The target is a jacalin-type lectin domain-containing protein from Eurotiales, possibly a single domain of it: MGEMTLQVPIDTPKQVQKGCDAMKDAPTIPADLKAYFRPVWMVLKNKTQFSINPDGTYFYSGCLHGESSNTSAYNVSGFGARNSWGGTTGGARFKIKLDQNNEVVFVIGFSNPYVGYYGAHIEESWDIKKNGYAKVAENGNNIESIHTYKGTSSSGAPLKFRLRLSIVSGQTMTITVVQEVWEEE

The starting minibinder has 67 residues: MEKMPKLDPSPFKDMDPTPKELEIIKFDHELNLKQARDEEDRKQAEENFKTLIKIYEEKLKEKEKKQ

Predicted starting complex, target first:
Amino acid sequence: MGEMTLQVPIDTPKQVQKGCDAMKDAPTIPADLKAYFRPVWMVLKNKTQFSINPDGTYFYSGCLHGESSNTSAYNVSGFGARNSWGGTTGGARFKIKLDQNNEVVFVIGFSNPYVGYYGAHIEESWDIKKNGYAKVAENGNNIESIHTYKGTSSSGAPLKFRLRLSIVSGQTMTITVVQEVWEEE
Amino acid sequence: MEKMPKLDPSPFKDMDPTPKELEIIKFDHELNLKQARDEEDRKQAEENFKTLIKIYEEKLKEKEKKQ
């Protein structure tokens, strides 16, 4: 739980708020996905100055519906999963490259079992299985990044931030990554 | 007011009864039990599981008979 030094300018609280205020509406579940058995629609809300990039999936059962793509700063994306007859249970890993020396890696787990309630989990980890889909019974959660990050704004003001990562379960599973910025010495 | 749904068995009429399929059935059952909010949910989860196991065993028996 250390503090890391960031080599790129850190958006100020006002810049983060402005980026968040301008975010597009979340995409809704596509009709062709909704028609499959046990669909899961995942919406990633990127409330940070950084790109959030997919880094692989693992399916205990089911498969991706289409492709997942990078979610640029202060933007939103959607991706889906489904099955032909069984439940949909799996996980995905994402990378957030903060600068050349700093990266945050997180995993999600998601489940729409063939019968029962949806499940979801998020954790800062590399392990899609152990820290992703194996924990979906927790039915969503909210975490802080392992590290805090320090640096300066574009005008030279000293700033720090952490990331807050959350997932909310449901047919639409909303993943939110928030850049919480403050001034502290 | 939200309750654990009763299993609709119709999608499983053509189940291929592999060992992996049995593992998925058991995994989903454990998930259902962990997420059960009351005794009614637990009873529904047990009923759903028993139904799926019965289908699995019937399909396995049919598969072995054809071999």

The target's site includes a loop from Pro113 to Tyr118, further aromatic residues (Phe37, Tyr60, Trp85), and a helix bearing Tyr133, Val136 and Ala137. All structures and outcomes here are computed, without experimental confirmation. Each design is compared with the parent sequence, the best so far, and only improvements carry forward.

## Design 1

Q: Binder Glu2 grazes target Tyr117, and binder Phe27 rests against target Tyr60, Thr89 and Tyr133. True or false: E2K/F27K strengthens predicted binding.

A: False; predicted binding gets weaker. No reliable pose emerges. Losing the ring may matter, but neither substitution is tested alone.

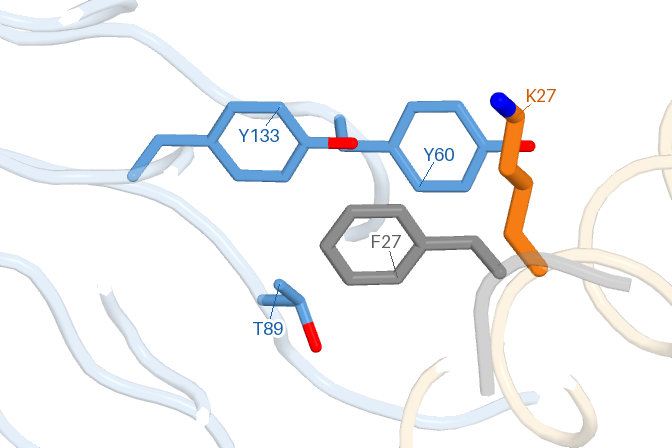
F27K, with the old side chain gray, the new one orange, and target Tyr60, Thr89 and Tyr133 blue. In every panel, a dashed line is a polar contact in that particular model; some don't hold up in repeat predictions, and the text doesn't count them.

## Design 2

Q: Binder Leu7 touches target Tyr114 and Val115; binder Ile24 touches target Tyr60 and Ser61. Is predicted binding preserved, improved, or reduced following L7Y/I24M?

A: Greatly reduced. The binder's placement is uncertain; a bulkier or longer side chain may fit poorly.

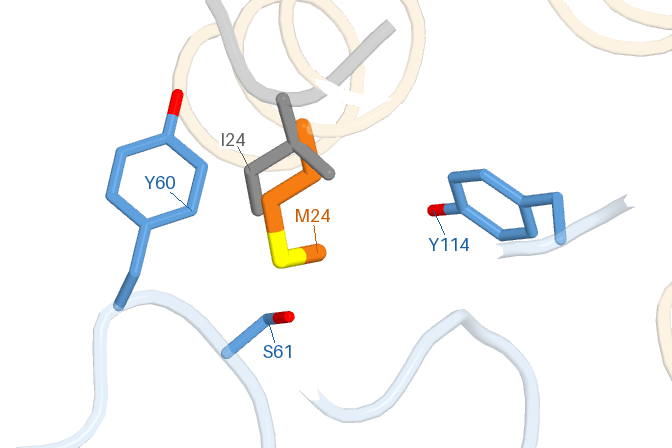
I24M with target Tyr60, Ser61 and Tyr114.

## Design 3

Q: Binder Leu31 meets target Pro113, Val136 and Ala137, while binder Arg37 lies against target Tyr117. Does L31F/R37Y improve modelled binding?

A: No, it is predicted to bind worse. Without a dependable structure, neither new ring can be singled out.

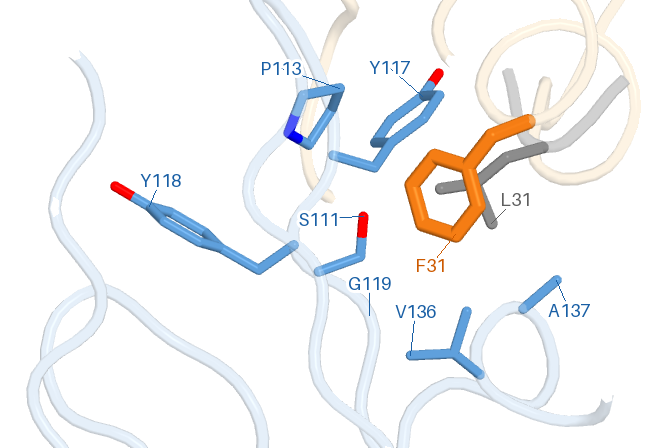
L31F with target Pro113, Val136 and Ala137.

## Design 4

Q: Binder Ile24 contacts target Tyr60 and Ser61. Binder Gln35 touches target Tyr117 and Ala137 and hydrogen-bonds to the Tyr118 backbone. True or false: I24E/Q35R strengthens predicted binding.

A: False; predicted binding weakens. The new contacts are unresolved, but partly burying charges could be costly.

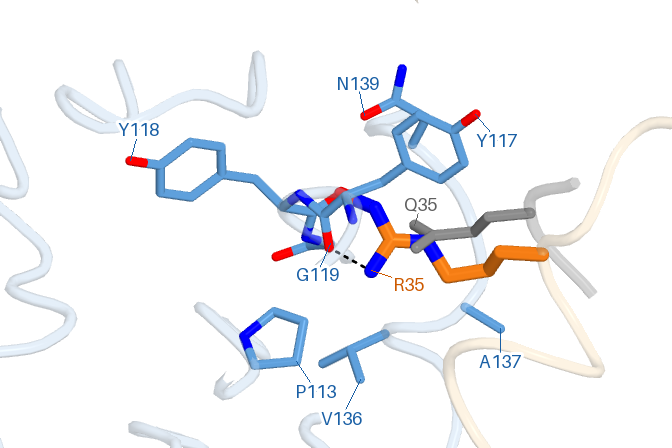
Q35R with target Tyr117, Tyr118 and Ala137.

## Design 5

Q: Binder His29 has no lasting target contact, whereas binder Gln35 meets target Tyr117, Tyr118 and Ala137. Is predicted binding preserved, improved, or reduced following H29Y/Q35L?

A: Improved, so both substitutions join the parent sequence. Binder Leu35 gives up the hydrogen bond and sits against target Tyr117, Ala137 and Asn139. Binder Tyr29 makes no steady contact, so nonpolar packing at 35 is a plausible, though unisolated, cause.

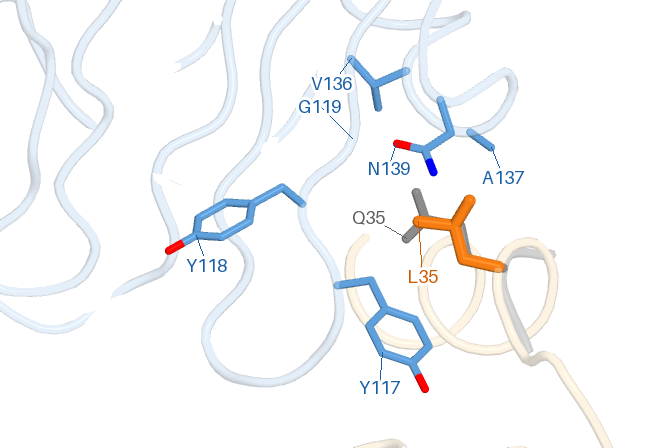
Q35L with target Tyr117, Ala137 and Asn139.

## Design 6

Q: Binder Pro11 rests on target Phe37, and binder Glu23 hydrogen-bonds through its backbone to target Tyr60. Does P11A/E23M improve modelled binding?

A: No, it is predicted to bind far worse, with no clear pose. Removing proline may loosen the binder's loop, though E23M could also contribute.

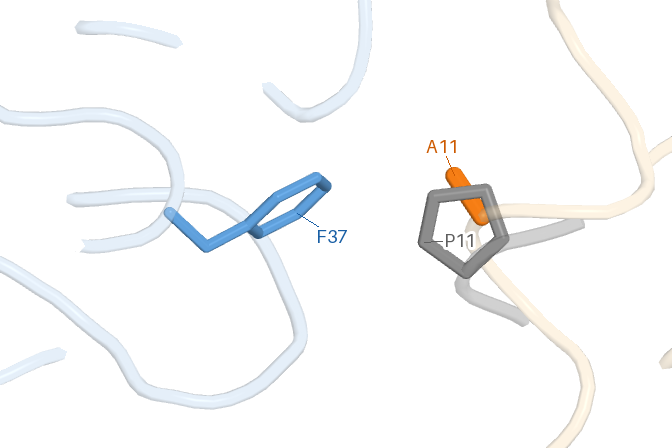
P11A with target Phe37.

## Design 7

Q: Asp41, in the binder's second helix, touches and hydrogen-bonds to target Tyr117. True or false: D41N strengthens predicted binding.

A: False; predicted binding gets much weaker, and the pose becomes uncertain. Asparagine is similar in size but neutral, suggesting that the tyrosine hydroxyl prefers a charged acceptor.

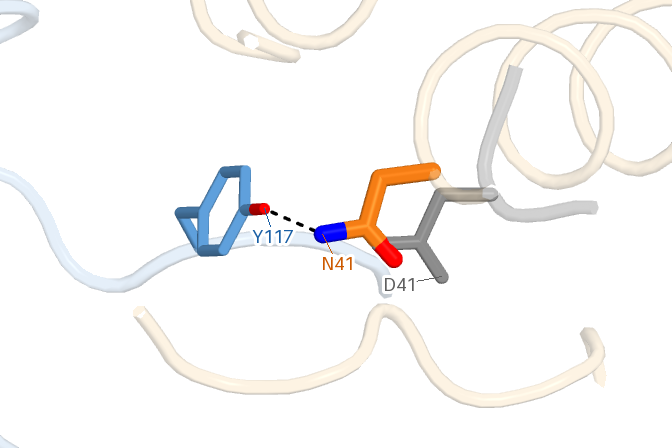
D41N with target Tyr117.

## Design 8

Q: Binder Ile24 meets target Tyr60 and Ser61; binder Leu35 meets target Tyr117, Ala137 and Asn139. Is predicted binding preserved, improved, or reduced following I24E/L35R?

A: Sharply reduced. No trustworthy complex emerges, perhaps because charges replace nonpolar packing groups.

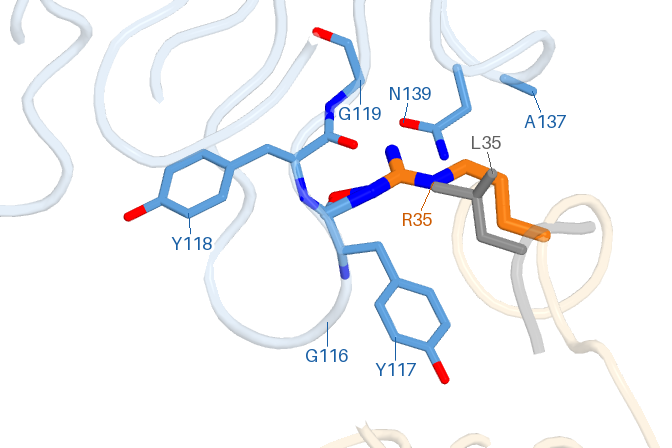
L35R with target Tyr117, Ala137 and Asn139.

## Design 9

Q: Binder Arg37 and Asp41 both touch target Tyr117, the aspartate adding a hydrogen bond. Does R37Y/D41L improve modelled binding?

A: No, predicted binding falls steeply. The pose is unresolved, but leucine's side chain cannot accept that hydrogen bond, which may contribute.

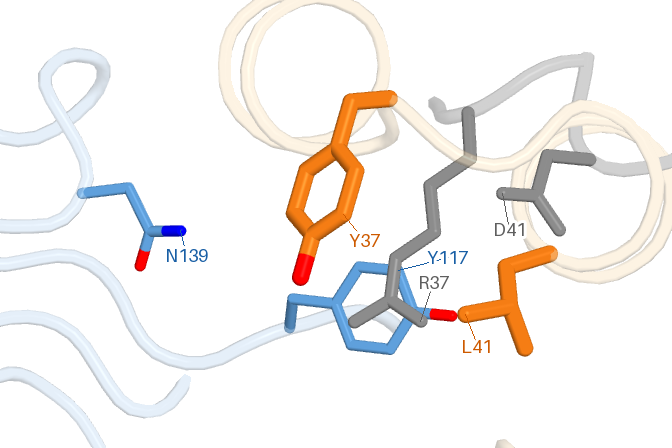
R37Y/D41L with target Tyr117 and Asn139.

## Design 10

Q: Binder Met4 lies against target Tyr117 and makes a backbone hydrogen bond to it. True or false: M4V strengthens predicted binding.

A: False; predicted binding gets far weaker. Binder Val4 keeps the contact without the bond, and binder Asp41 stops packing against that tyrosine. New hydrogen bonds from binder Glu2 and Asn32 apparently cannot compensate. Short, branched valine may shift the loop.

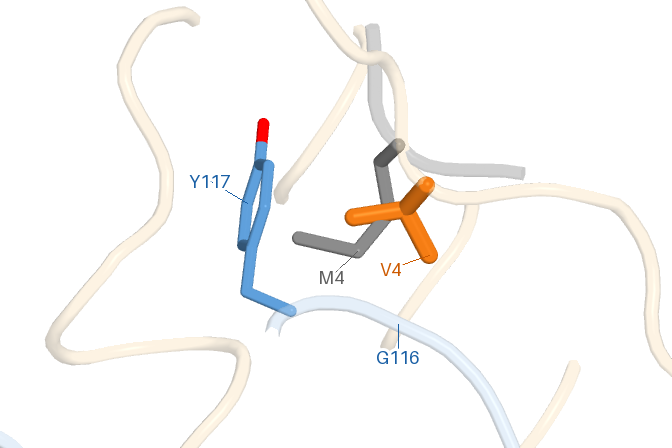
M4V with target Gly116 and Tyr117.

## Design 11

Q: Binder Phe27 contacts target Tyr60, Thr89, Tyr133 and Val136. Binder Asp28 touches target Pro113 and Tyr114, hydrogen-bonding to the latter's backbone. Is predicted binding preserved, improved, or reduced following F27K/D28S?

A: Greatly reduced. The binder cannot be placed reliably; losing both ring and carboxylate probably removes neighboring anchors.

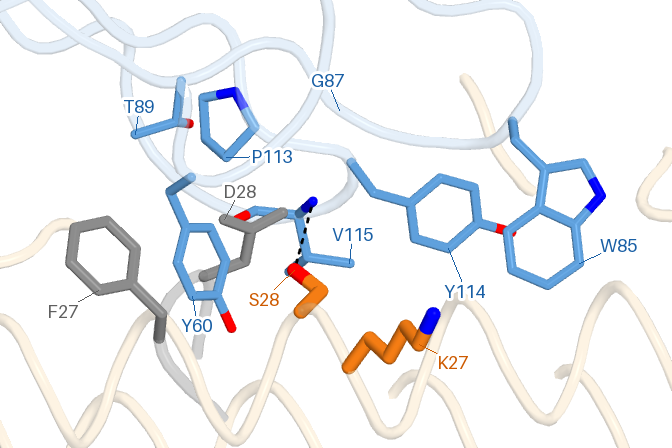
F27K/D28S with target Tyr60, Thr89, Pro113 and Tyr114.

## Design 12

Q: Binder Asn32 hydrogen-bonds to the backbone of target Val115. Does N32H improve modelled binding?

A: No, it is predicted to bind much worse, without a settled pose. Backbone hydrogen bonds demand precise geometry, which the larger ring may miss.

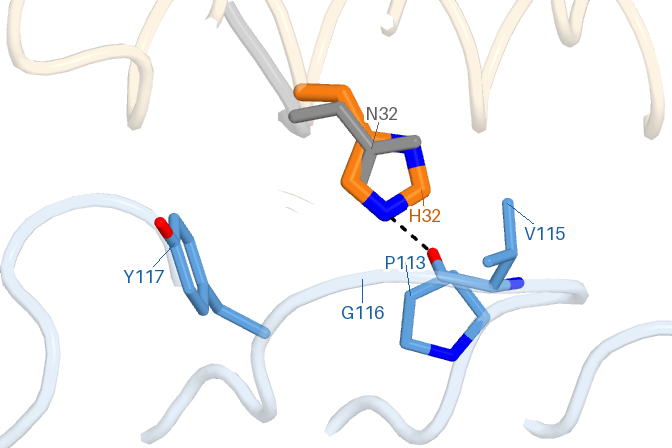
N32H with target Val115 and Gly116.

## Design 13

Q: Leu52, in the binder's second helix, touches target Tyr114. True or false: L52I strengthens predicted binding.

A: True, predicted binding improves, and L52I is kept. Binder Ile52 touches the same tyrosine, so the contacts leave the gain unexplained.

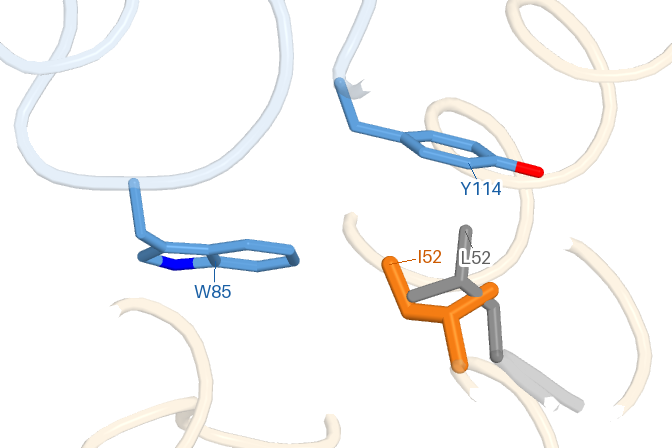
L52I with target Trp85 and Tyr114.

## Design 14

Q: Binder Leu35 sits against target Tyr117, Ala137 and Asn139. Is predicted binding preserved, improved, or reduced following L35R alone?

A: Strongly reduced. Arginine keeps those contacts and adds hydrogen bonds to target Asn139 and the Tyr118 backbone, but binder Asp41 loses its packing against target Tyr117. Accommodating a long, charged side chain may cost more than the bonds return.

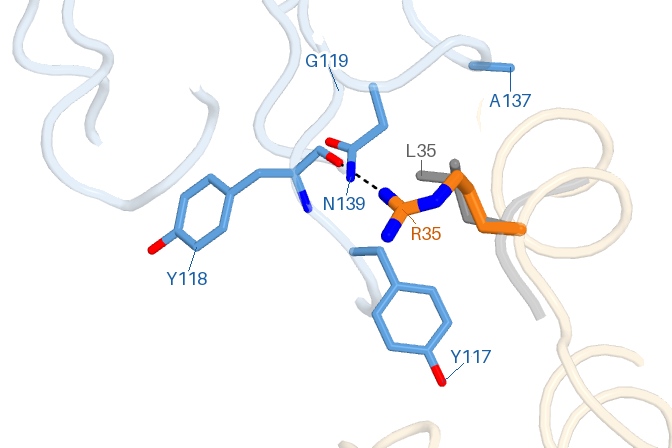
L35R with target Tyr117, Tyr118 and Asn139.

## Design 15

Q: Binder Glu21 touches target Trp85; binder Phe27 touches target Tyr60, Thr89 and Tyr133. Does E21L/F27H improve modelled binding?

A: Yes, predicted binding goes up, and both substitutions carry forward. Each keeps its contacts, and binder His27 adds a hydrogen bond to target Tyr133. Leucine may also suit the tryptophan's nonpolar face better than glutamate, so either substitution could be responsible.

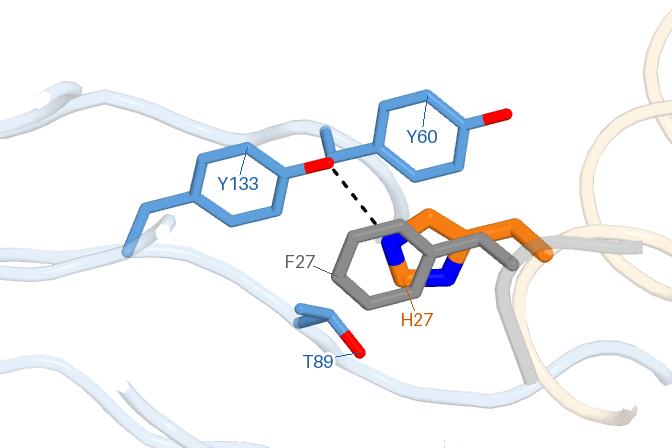
F27H with target Tyr60, Thr89 and Tyr133.

## Design 16

Q: Binder Arg37, in the loop between helices, leans on target Tyr117. True or false: R37D strengthens predicted binding.

A: False; predicted binding gets much weaker. Binder Asp37 has no steady target contact, and binder Asp41 no longer packs against the tyrosine. The new aspartate may be too short, or repel Asp41.

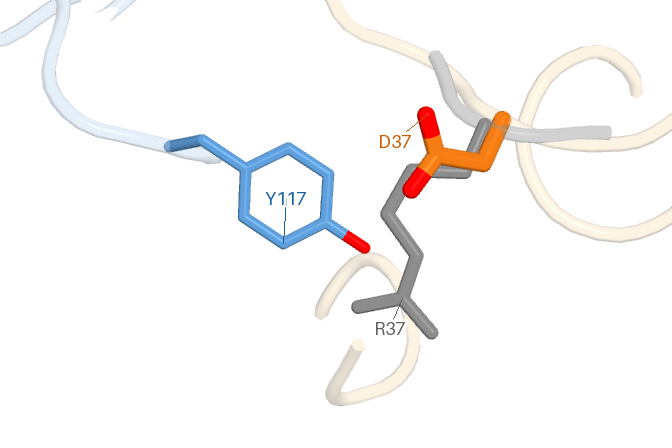
R37D with target Tyr117.

## Design 17

Q: Binder Ile24 now touches target Ser61 and Gly86, and binder Arg37 still meets target Tyr117. Is predicted binding preserved, improved, or reduced following I24V/R37F?

A: Greatly reduced. Binder Val24 touches target Trp85 instead, the new phenylalanine finds no steady partner, and binder His27, Leu31 and Asp41 lose some packing. Either substitution may unseat the binder.

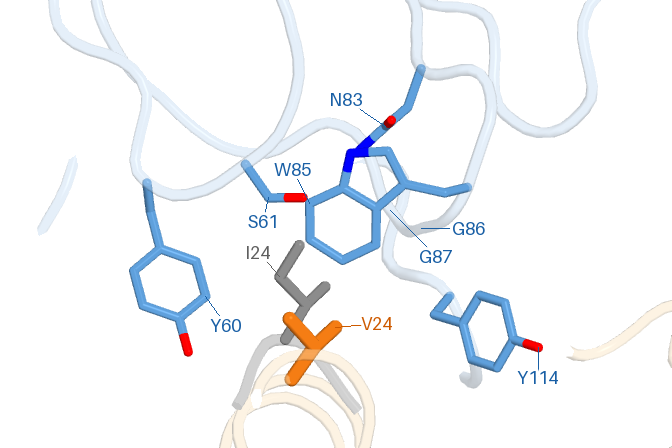
I24V with target Ser61, Trp85 and Gly86.

## Design 18

Q: Binder Leu35 rests against target Tyr117 and Ala137. Does L35V improve modelled binding?

A: No, it is predicted to bind worse. Valine reaches the same residues but, being shorter, probably fills the space less well.

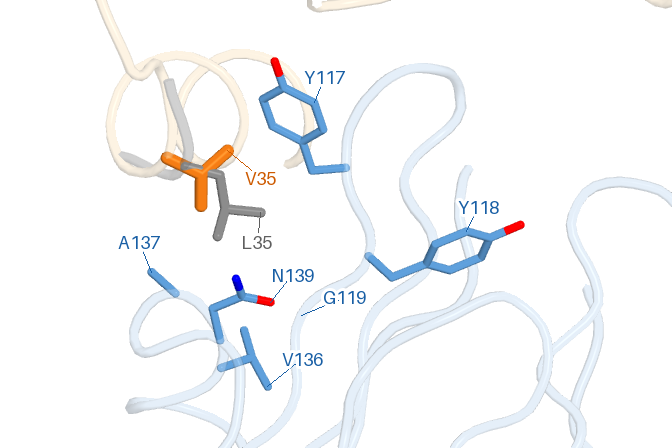
L35V with target Tyr117 and Ala137.

## What the target favors

Design 15 is best overall. It carries E21L/F27H/H29Y/Q35L/L52I and is predicted to bind far better than the start: MEKMPKLDPSPFKDMDPTPKLLEIIKHDYELNLKLARDEEDRKQAEENFKTIIKIYEEKLKEKEKKQ

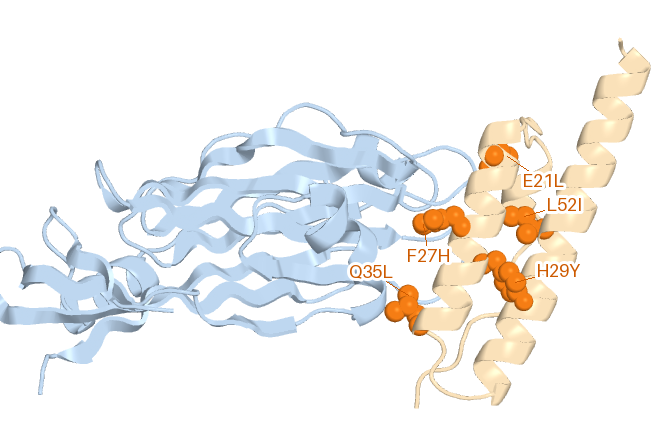
The final complex, with the target pale blue, the binder pale orange, and side chains that differ from the start as orange spheres.

The predictions favor surrounding target Tyr117 with binder Met4, Leu35, Arg37 and Asp41: long side chains at 4 and 37, a mid-sized nonpolar one at 35, and a carboxylate at 41. They also favor compact polar residues, binder Asp28 and Asn32, against the backbone of the same target loop.

Elsewhere, the favored binder has aliphatic side chains at 7, 21, 24, 31 and 52, with isoleucine preferred over leucine at 52, and a ring able to hydrogen-bond at 27. Except at 52, that evidence comes from paired substitutions.

The predictions argue against arginine or valine at binder position 35, valine at 4, histidine at 32, and the tested replacements of Arg37 and Asp41. Lysine at 27 and glutamate at 24 also fare poorly, though only tested in pairs. Extra hydrogen bonds appear to be a poor trade for disturbed packing around target Tyr117.